# Side-chain changes in a minibinder against a BolA family protein

The site on BolA family member 2 L homeolog, from Euteleostomi, poses a problem of mixed chemistry. Its helical portion places leucines beside histidine and arginine, while its strands carry both lysine and glutamate. A binder must cover nonpolar surface while accommodating charges of both signs.

The target sequence, which may be one domain of the protein, is: MAEDGSVSAESLQEKLIRELQAEHVEVQDTSPNHCSTSFKVLVVSPLFEGKALLQRHRLVNGCLAEELKVIHAFEQKTLTPAQWEQEKQK

The starting minibinder, 70 residues long, is: SRLERRIRRLVDELFADEDEWTEDDIYIVIGGVKYELEFEGKGRFAREIERIAERLARRYLKEYRARMAQ

Predicted complex (target, then binder):
Amino acid sequence: MAEDGSVSAESLQEKLIRELQAEHVEVQDTSPNHCSTSFKVLVVSPLFEGKALLQRHRLVNGCLAEELKVIHAFEQKTLTPAQWEQEKQK
Amino acid sequence: SRLERRIRRLVDELFADEDEWTEDDIYIVIGGVKYELEFEGKGRFAREIERIAERLARRYLKEYRARMAQ
């Protein structure tokens, strides 16, 4: 199945799950008029274990490199599964 | 200010344990700091957060690059 190149909250979520083995992904379209140009993303992945915070963020940006070419603003939070468990108890 | 002090701590955490950075990392840091402070209820200050985070990150990166060039 060919990707059509469009960017949406759903396509970002699917790609992050597929490529980063994410256990939990939340994507919010924060664009004015929801035209898919700005996003806020939470990613929970075991691939982040043992990595410094900036390295985790770089993995996300690398995964989404093509999409980020058309995204105006991108905010992210990257958690290991253990950190996500602690975050849920807040 | 307390906000600037919090932003500085977040920026410092993002730059911790890394020894090579690029200009793109500035934008990564800004996005990460904004997310964290929005989560902490500071979202109405987003423009100020972005401005301060960018300033701190660019200063940090500039000083770091200068030291690595020696």

All structures and outcomes here are computational predictions assessed at the binding interface, not measurements. Each mutant is made from and compared with the baseline, the best design up to that point.

## Mutant 1: G31T

Binder Gly31, in helix 2, only grazes target Phe74, Glu75 and Gln76. When binding is modelled for G31T, the result is a large loss relative to the baseline. No reliable bound arrangement emerges. In this sequence context, adding a side chain may disturb how helix 2 settles against the target strand. Gly31 stays.

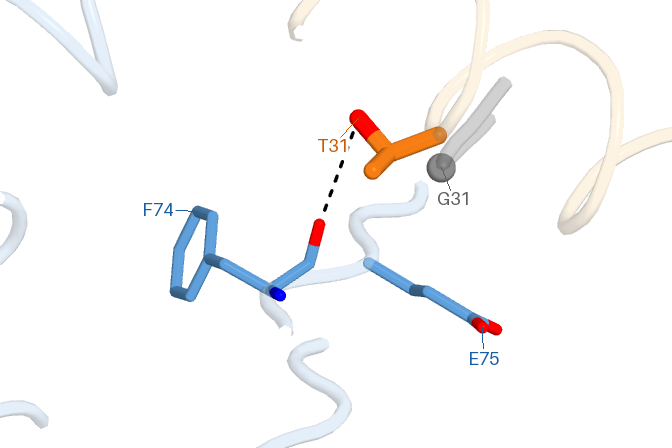
G31T is shown near target Phe74 and Glu75, with the old residue in gray, the new side chain in orange and target residues in blue. Here and below, any dashes link polar atoms that lie close in one sampled model; the text counts only contacts that most of the models share.

## Mutant 2: E18V

Binder Glu18, in a loop, lies against target Leu54 and Gln55, hydrogen-bonds to the latter and forms a salt bridge with target Arg58. With E18V in the binder, predicted affinity rises. Val18 keeps only the Leu54 contact. Elsewhere, binder Tyr35 loses touch with target Val41, and binder Phe39 with target Glu87. A small nonpolar group may suit the leucine better than a carboxylate, whose polar bonds must repay the cost of shedding water. E18V is carried forward.

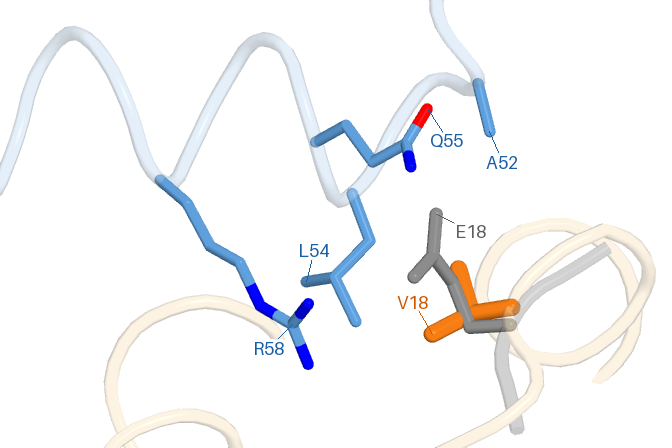
E18V is shown with target Ala52, Leu54, Gln55 and Arg58.

## Mutant 3: G31R/Y35L

Both changes fall in helix 2, where binder Gly31 skims the target strand and binder Tyr35 rests on target Lys40, Glu75, Gln76 and Lys77. By the model's reckoning, G31R/Y35L is a far weaker binder than the baseline. The mutant cannot be placed on the target with confidence. The added arginine, the loss of the broad aromatic ring or both could be responsible, and neither change is kept.

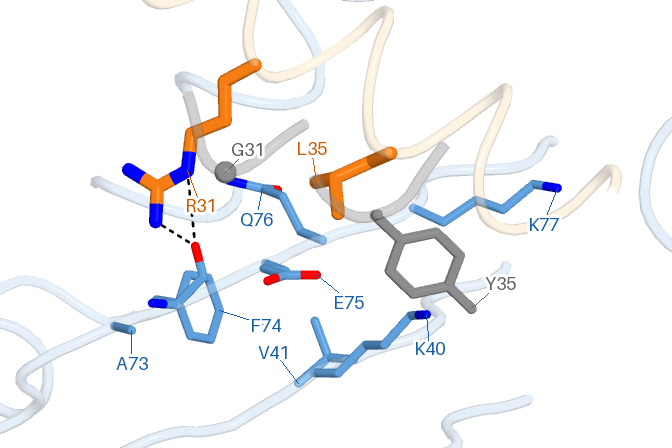
G31R/Y35L is shown with target Lys40, Val41 and Ala73 through Lys77.

## Mutant 4: L14V

Binder Leu14, in helix 1, makes a nonpolar contact with target Leu53. L14V is predicted to strongly disfavor complex formation, and no dependable structure of the complex results. Valine is shorter than leucine and less suited to a helix, so it may fail to reach the target leucine or may unsettle the local backbone. Leu14 is retained.

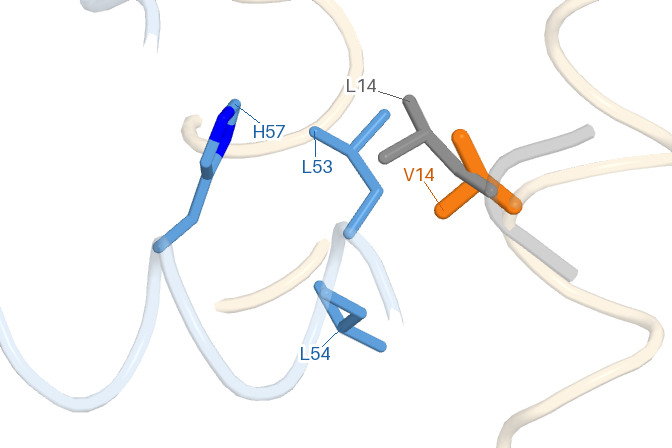
L14V is shown with target Leu53, Leu54 and His57.

## Mutant 5: L14S/I28L

Binder Leu14 meets target Leu53, while binder Ile28, in helix 2, nestles among target Leu54, His57, Arg58 and Asn61. Computed binding for L14S/I28L shows a large loss relative to the baseline. The bound geometry is uncertain. Serine removes nonpolar surface and leucine shifts the branch point of a well-surrounded side chain, but their effects cannot be separated. The baseline stands.

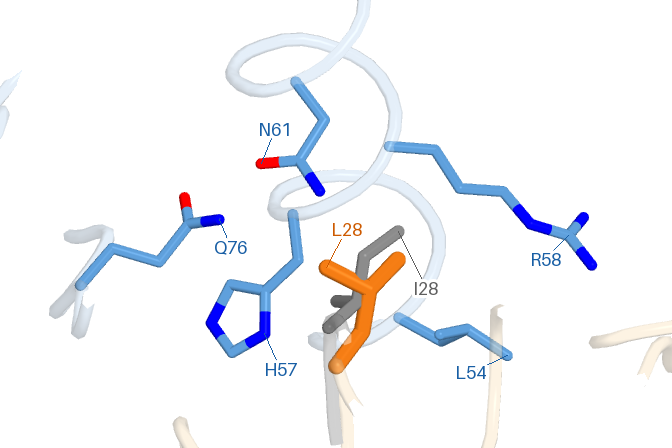
The I28L change is shown with target Leu54, His57, Arg58, Asn61 and Gln76.

## Mutant 6: G31M

Methionine replaces binder Gly31, which lightly brushes target Phe74, Glu75 and Gln76. When G31M is put into the binder, predicted affinity falls sharply. The model finds no convincing placement, so contacts cannot explain the loss. This baseline may have difficulty accommodating extra volume beside the target strand. The change is not kept.

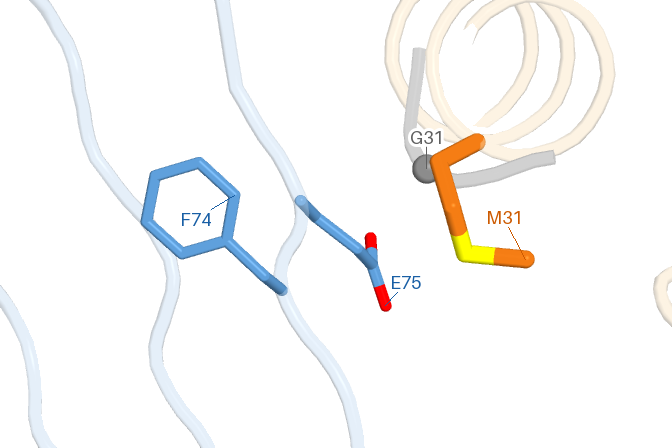
G31M is shown with target Phe74 and Glu75.

## Mutant 7: L14F

An aromatic ring replaces binder Leu14 at its contact with target Leu53. In the model, L14F is about as good a binder as the baseline. Phe14 reaches target Leu53, Leu54 and His57, and binder Tyr35, Glu38 and Phe39 gain packing against target Val41, Lys40 and Leu42, respectively. The position apparently accepts a larger hydrophobic group, although the wider contact brings no net benefit. Leu14 stays.

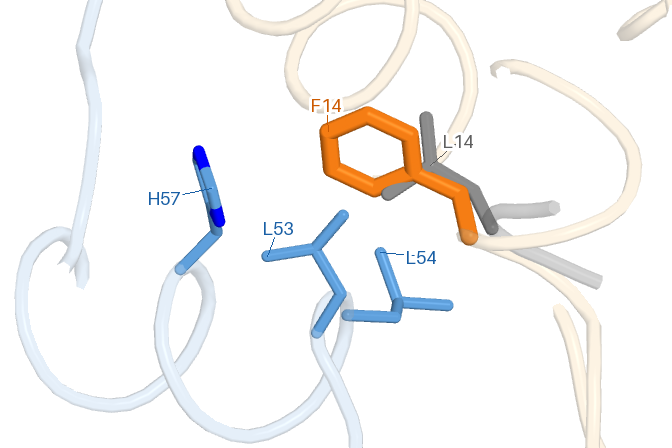
L14F is shown with target Leu53, Leu54 and His57.

## Mutant 8: E36Q

Binder Glu36, in helix 2, lies along target Lys77 and forms a salt bridge with it. E36Q is expected to heavily disfavor complex formation, and the binder has no well-defined position on the target. Glutamine preserves size while removing the negative charge, which suggests that the ion pair is what matters. Glu36 is retained.

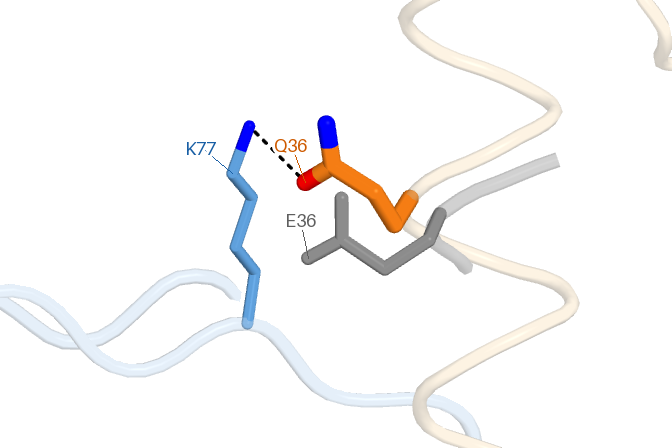
E36Q is shown with target Lys77.

## Mutant 9: D17G

Binder Asp17, in the loop after helix 1, makes only glancing contact with target Ala52. When binding is computed for D17G, the result is a gain over the baseline. Gly17 touches the same alanine just as faintly, so contacts do not explain the gain. Glycine may let the loop adopt a more comfortable backbone conformation. D17G joins E18V in the baseline.

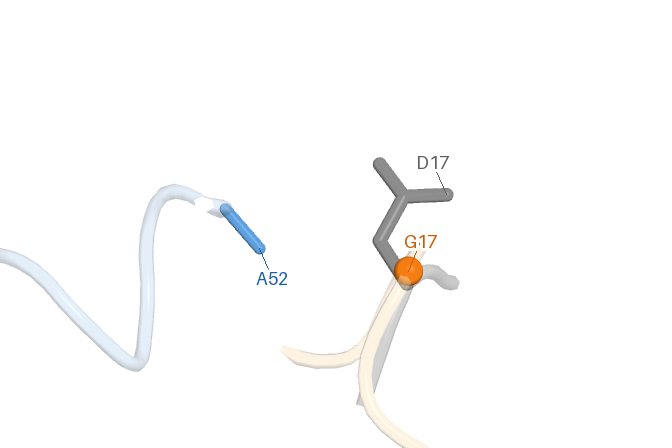
D17G is shown with target Ala52.

## Mutant 10: F39E

Binder Phe39, in helix 2, has no persistent target contact in this baseline. Introducing F39E raises predicted affinity. Glu39 lies near target Glu87, a pairing of like charges that does not account for the improvement. Attraction to target Lys40 and Lys77, or removal of an unused hydrophobic ring, may contribute. F39E is carried forward.

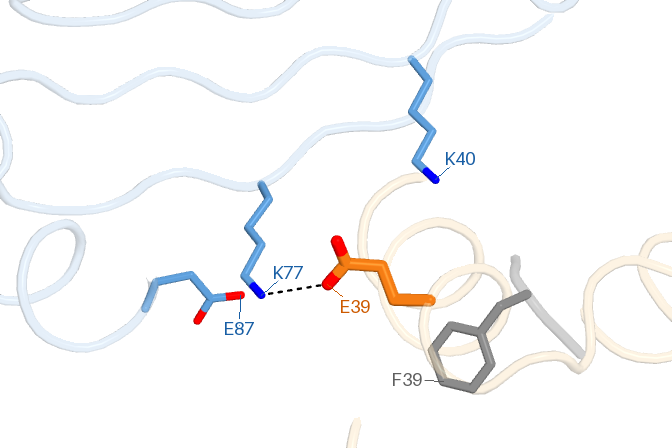
F39E is shown with target Lys40, Lys77 and Glu87, with the old binder laid onto the new pose.

## Mutant 11: F15R

Binder Phe15, in helix 1, leans on target Leu54. By the model's estimate, F15R binds about as well as the baseline. Arg15 makes no lasting target contact, while a backbone-to-backbone hydrogen bond appears between binder Leu14 and target Leu54. The ring contact may be dispensable, or the new bond may offset its loss. Phe15 stays.

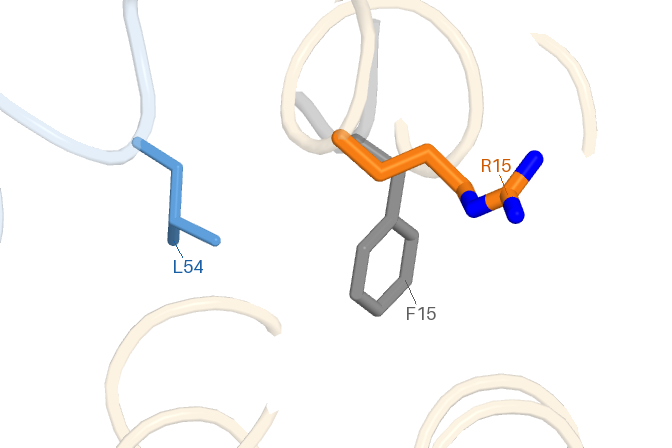
F15R is shown with target Leu54.

## Mutant 12: G31M

Methionine again replaces binder Gly31, still in marginal contact with target Phe74, Glu75 and Gln76. Here G31M is predicted to leave complex formation essentially unaffected. Met31 settles against target Phe74 and Glu75, binder Tyr27 hydrogen-bonds to the backbone of target Phe74, and binder Glu39 is no longer close to target Glu87.

The same change causes a large loss in mutant 6, which lacks D17G and F39E. Tolerance at this position therefore seems to depend on the rest of the binder. With no gain from methionine, the baseline keeps Gly31.

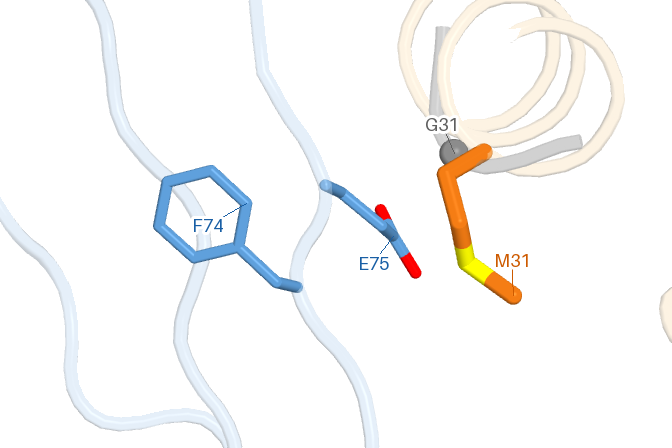
G31M is shown beside target Phe74 and Glu75.

## Mutant 13: G31F

Phenylalanine replaces binder Gly31 at its slight contact with target Phe74, Glu75 and Gln76. Modelled binding for G31F is roughly at parity with the baseline. Phe31 covers target Ala73, Phe74 and Glu75, and binder Tyr27 hydrogen-bonds to the backbones of target His72 and Phe74. These contacts may only repay the cost of making room for the ring. The change is not adopted.

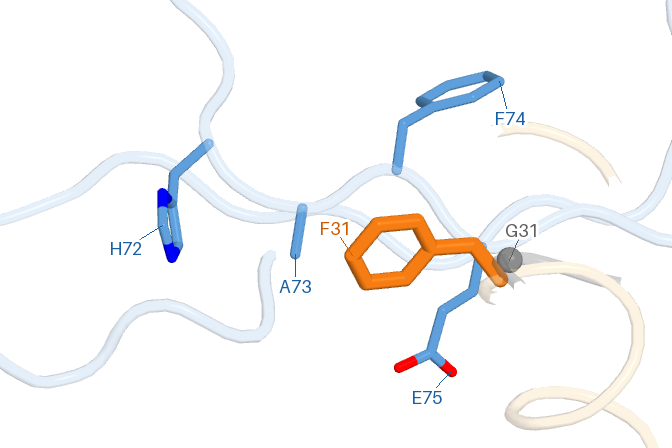
G31F is shown with target His72, Ala73, Phe74 and Glu75.

## Mutant 14: E38D

Binder Glu38, in helix 2, forms a salt bridge with target Lys40 while lying near the like charge of target Glu75. With E38D in the binder, predicted affinity drops steeply, and no trustworthy bound structure is obtained. Aspartate keeps the charge but is one methylene shorter, so the acid probably needs glutamate's reach to pair well with the lysine. Glu38 is retained.

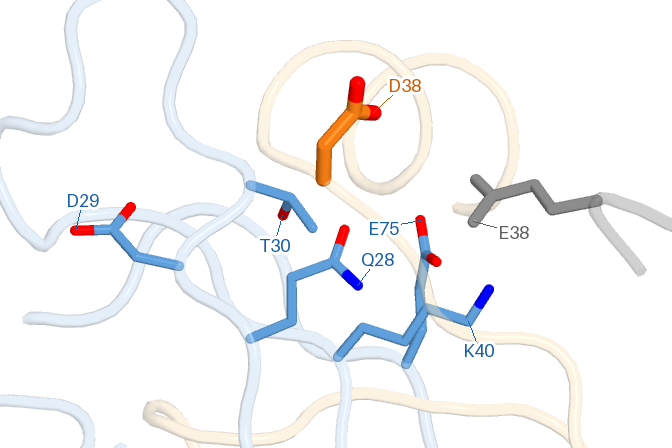
E38D is shown with target Gln28, Asp29, Thr30, Lys40 and Glu75, with the mutant laid onto the earlier design's pose.

## Mutant 15: T22S/G31M

Binder Thr22, in a loop, has no regular target contact, and binder Gly31 only skims the target strand. The model rates T22S/G31M as about equal to the baseline in binding. Ser22 also stays clear of the target. As in mutant 12, Met31 meets target Phe74 and Glu75, binder Tyr27 bonds to the target backbone, and binder Glu39 parts from target Glu87. That comparison suggests T22S has little effect. Neither change is kept.

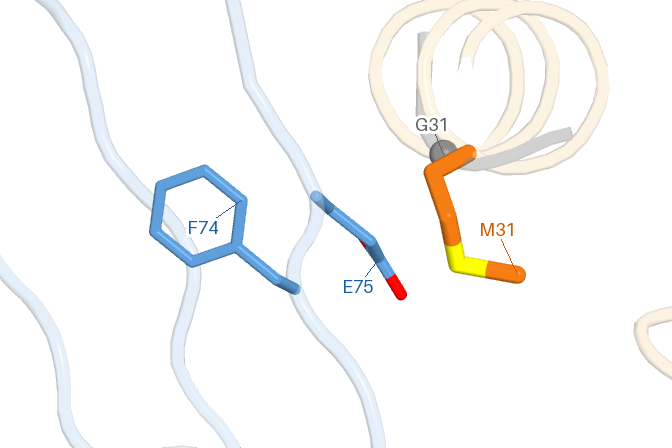
The G31M change is shown with target Phe74 and Glu75.

## Mutant 16: E13F/V18Q

Binder Glu13, in helix 1, scarcely reaches target Leu53, while binder Val18 rests against target Leu54. E13F/V18Q is predicted to greatly disfavor complex formation. Phe13 now lies on that Leu53 and Gln18 keeps the Leu54 contact, but binder Glu36 loses both its packing and its salt bridge with target Lys77.

This distant loss may matter, as E36Q suggests, and a polar residue at binder position 18 may suit the target leucine less well. Neither change is tested alone, and both are set aside.

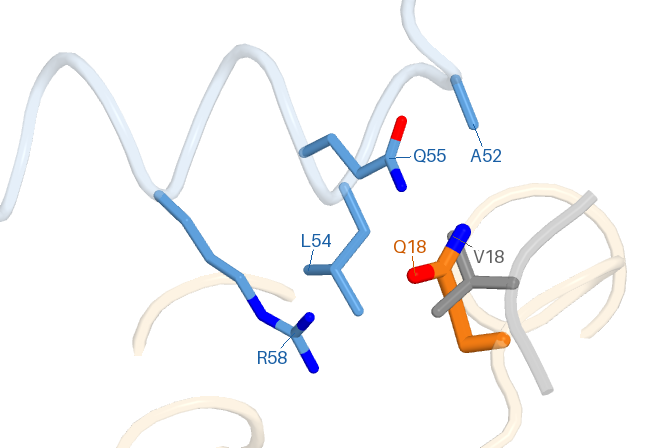
The V18Q change is shown with target Ala52, Leu54, Gln55 and Arg58.

## Mutant 17: W21I/K62E

Binder Trp21, in a loop, brushes target Leu54 and Arg58, while binder Lys62, in helix 3, makes no sustained target contact. When binding is modelled for W21I/K62E, the result is a gain over the baseline. Ile21 only grazes target Arg58, Glu62 remains off the interface, and the backbones of binder Leu14 and target Leu54 form a hydrogen bond.

A smaller loop residue might ease the fit, or the charge reversal might act at a distance, so neither can be given the credit. The same hydrogen bond appears with F15R without a net gain. Both changes are carried forward.

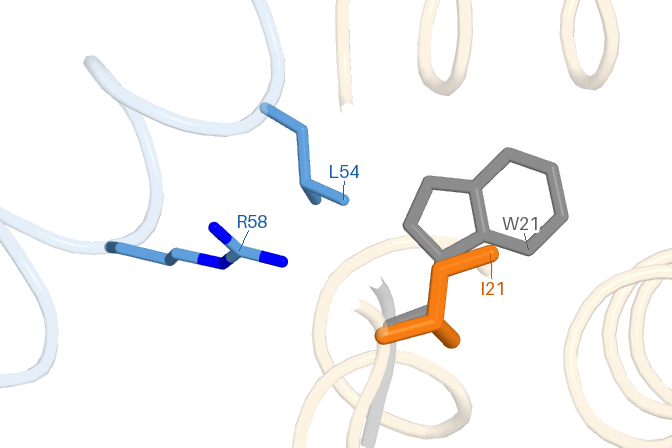
The W21I change is shown with target Leu54 and Arg58.

## The D17G/E18V/W21I/F39E/K62E design

Mutant 17 is the best of the series, with a confidently modelled interface and predicted binding far better than that of the start. Its sequence is: SRLERRIRRLVDELFAGVDEITEDDIYIVIGGVKYELEEEGKGRFAREIERIAERLARRYLEEYRARMAQ

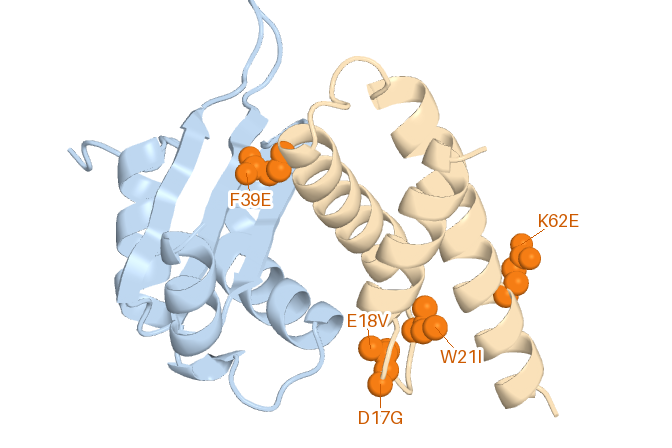
The whole final complex is shown with the target in pale blue, the binder in pale orange and side chains that differ from the start as orange spheres.

## What the target wants from a binder

Against the target's helical region, the predictions favor nonpolar side chains. Binder position 14 takes leucine or phenylalanine beside target Leu53 and His57, and valine is preferred to glutamate at binder position 18, beside target Leu54. In the final model, binder Ile28 sits among target Leu54, His57, Arg58 and Asn61, and binder Asp25 and the backbone of binder Glu20 engage that arginine, although these contributions are not tested individually.

Against the target's strands, the predictions favor glutamates that reach the lysines: binder Glu36 for target Lys77, and binder Glu38 for target Lys40, which binder Glu39 also bridges in the final model. Binder Tyr35 spans this surface, and binder Lys34 pairs with target Glu75. At the edge of the interface, glycine is favored over aspartate at binder position 17.

The predictions argue against shortening binder Leu14, neutralizing Glu36 or shortening Glu38. Glycine is the safest choice at binder position 31, where larger residues are very costly in some backgrounds and merely tolerated in another. Added contacts alone do not ensure better predicted binding at this site.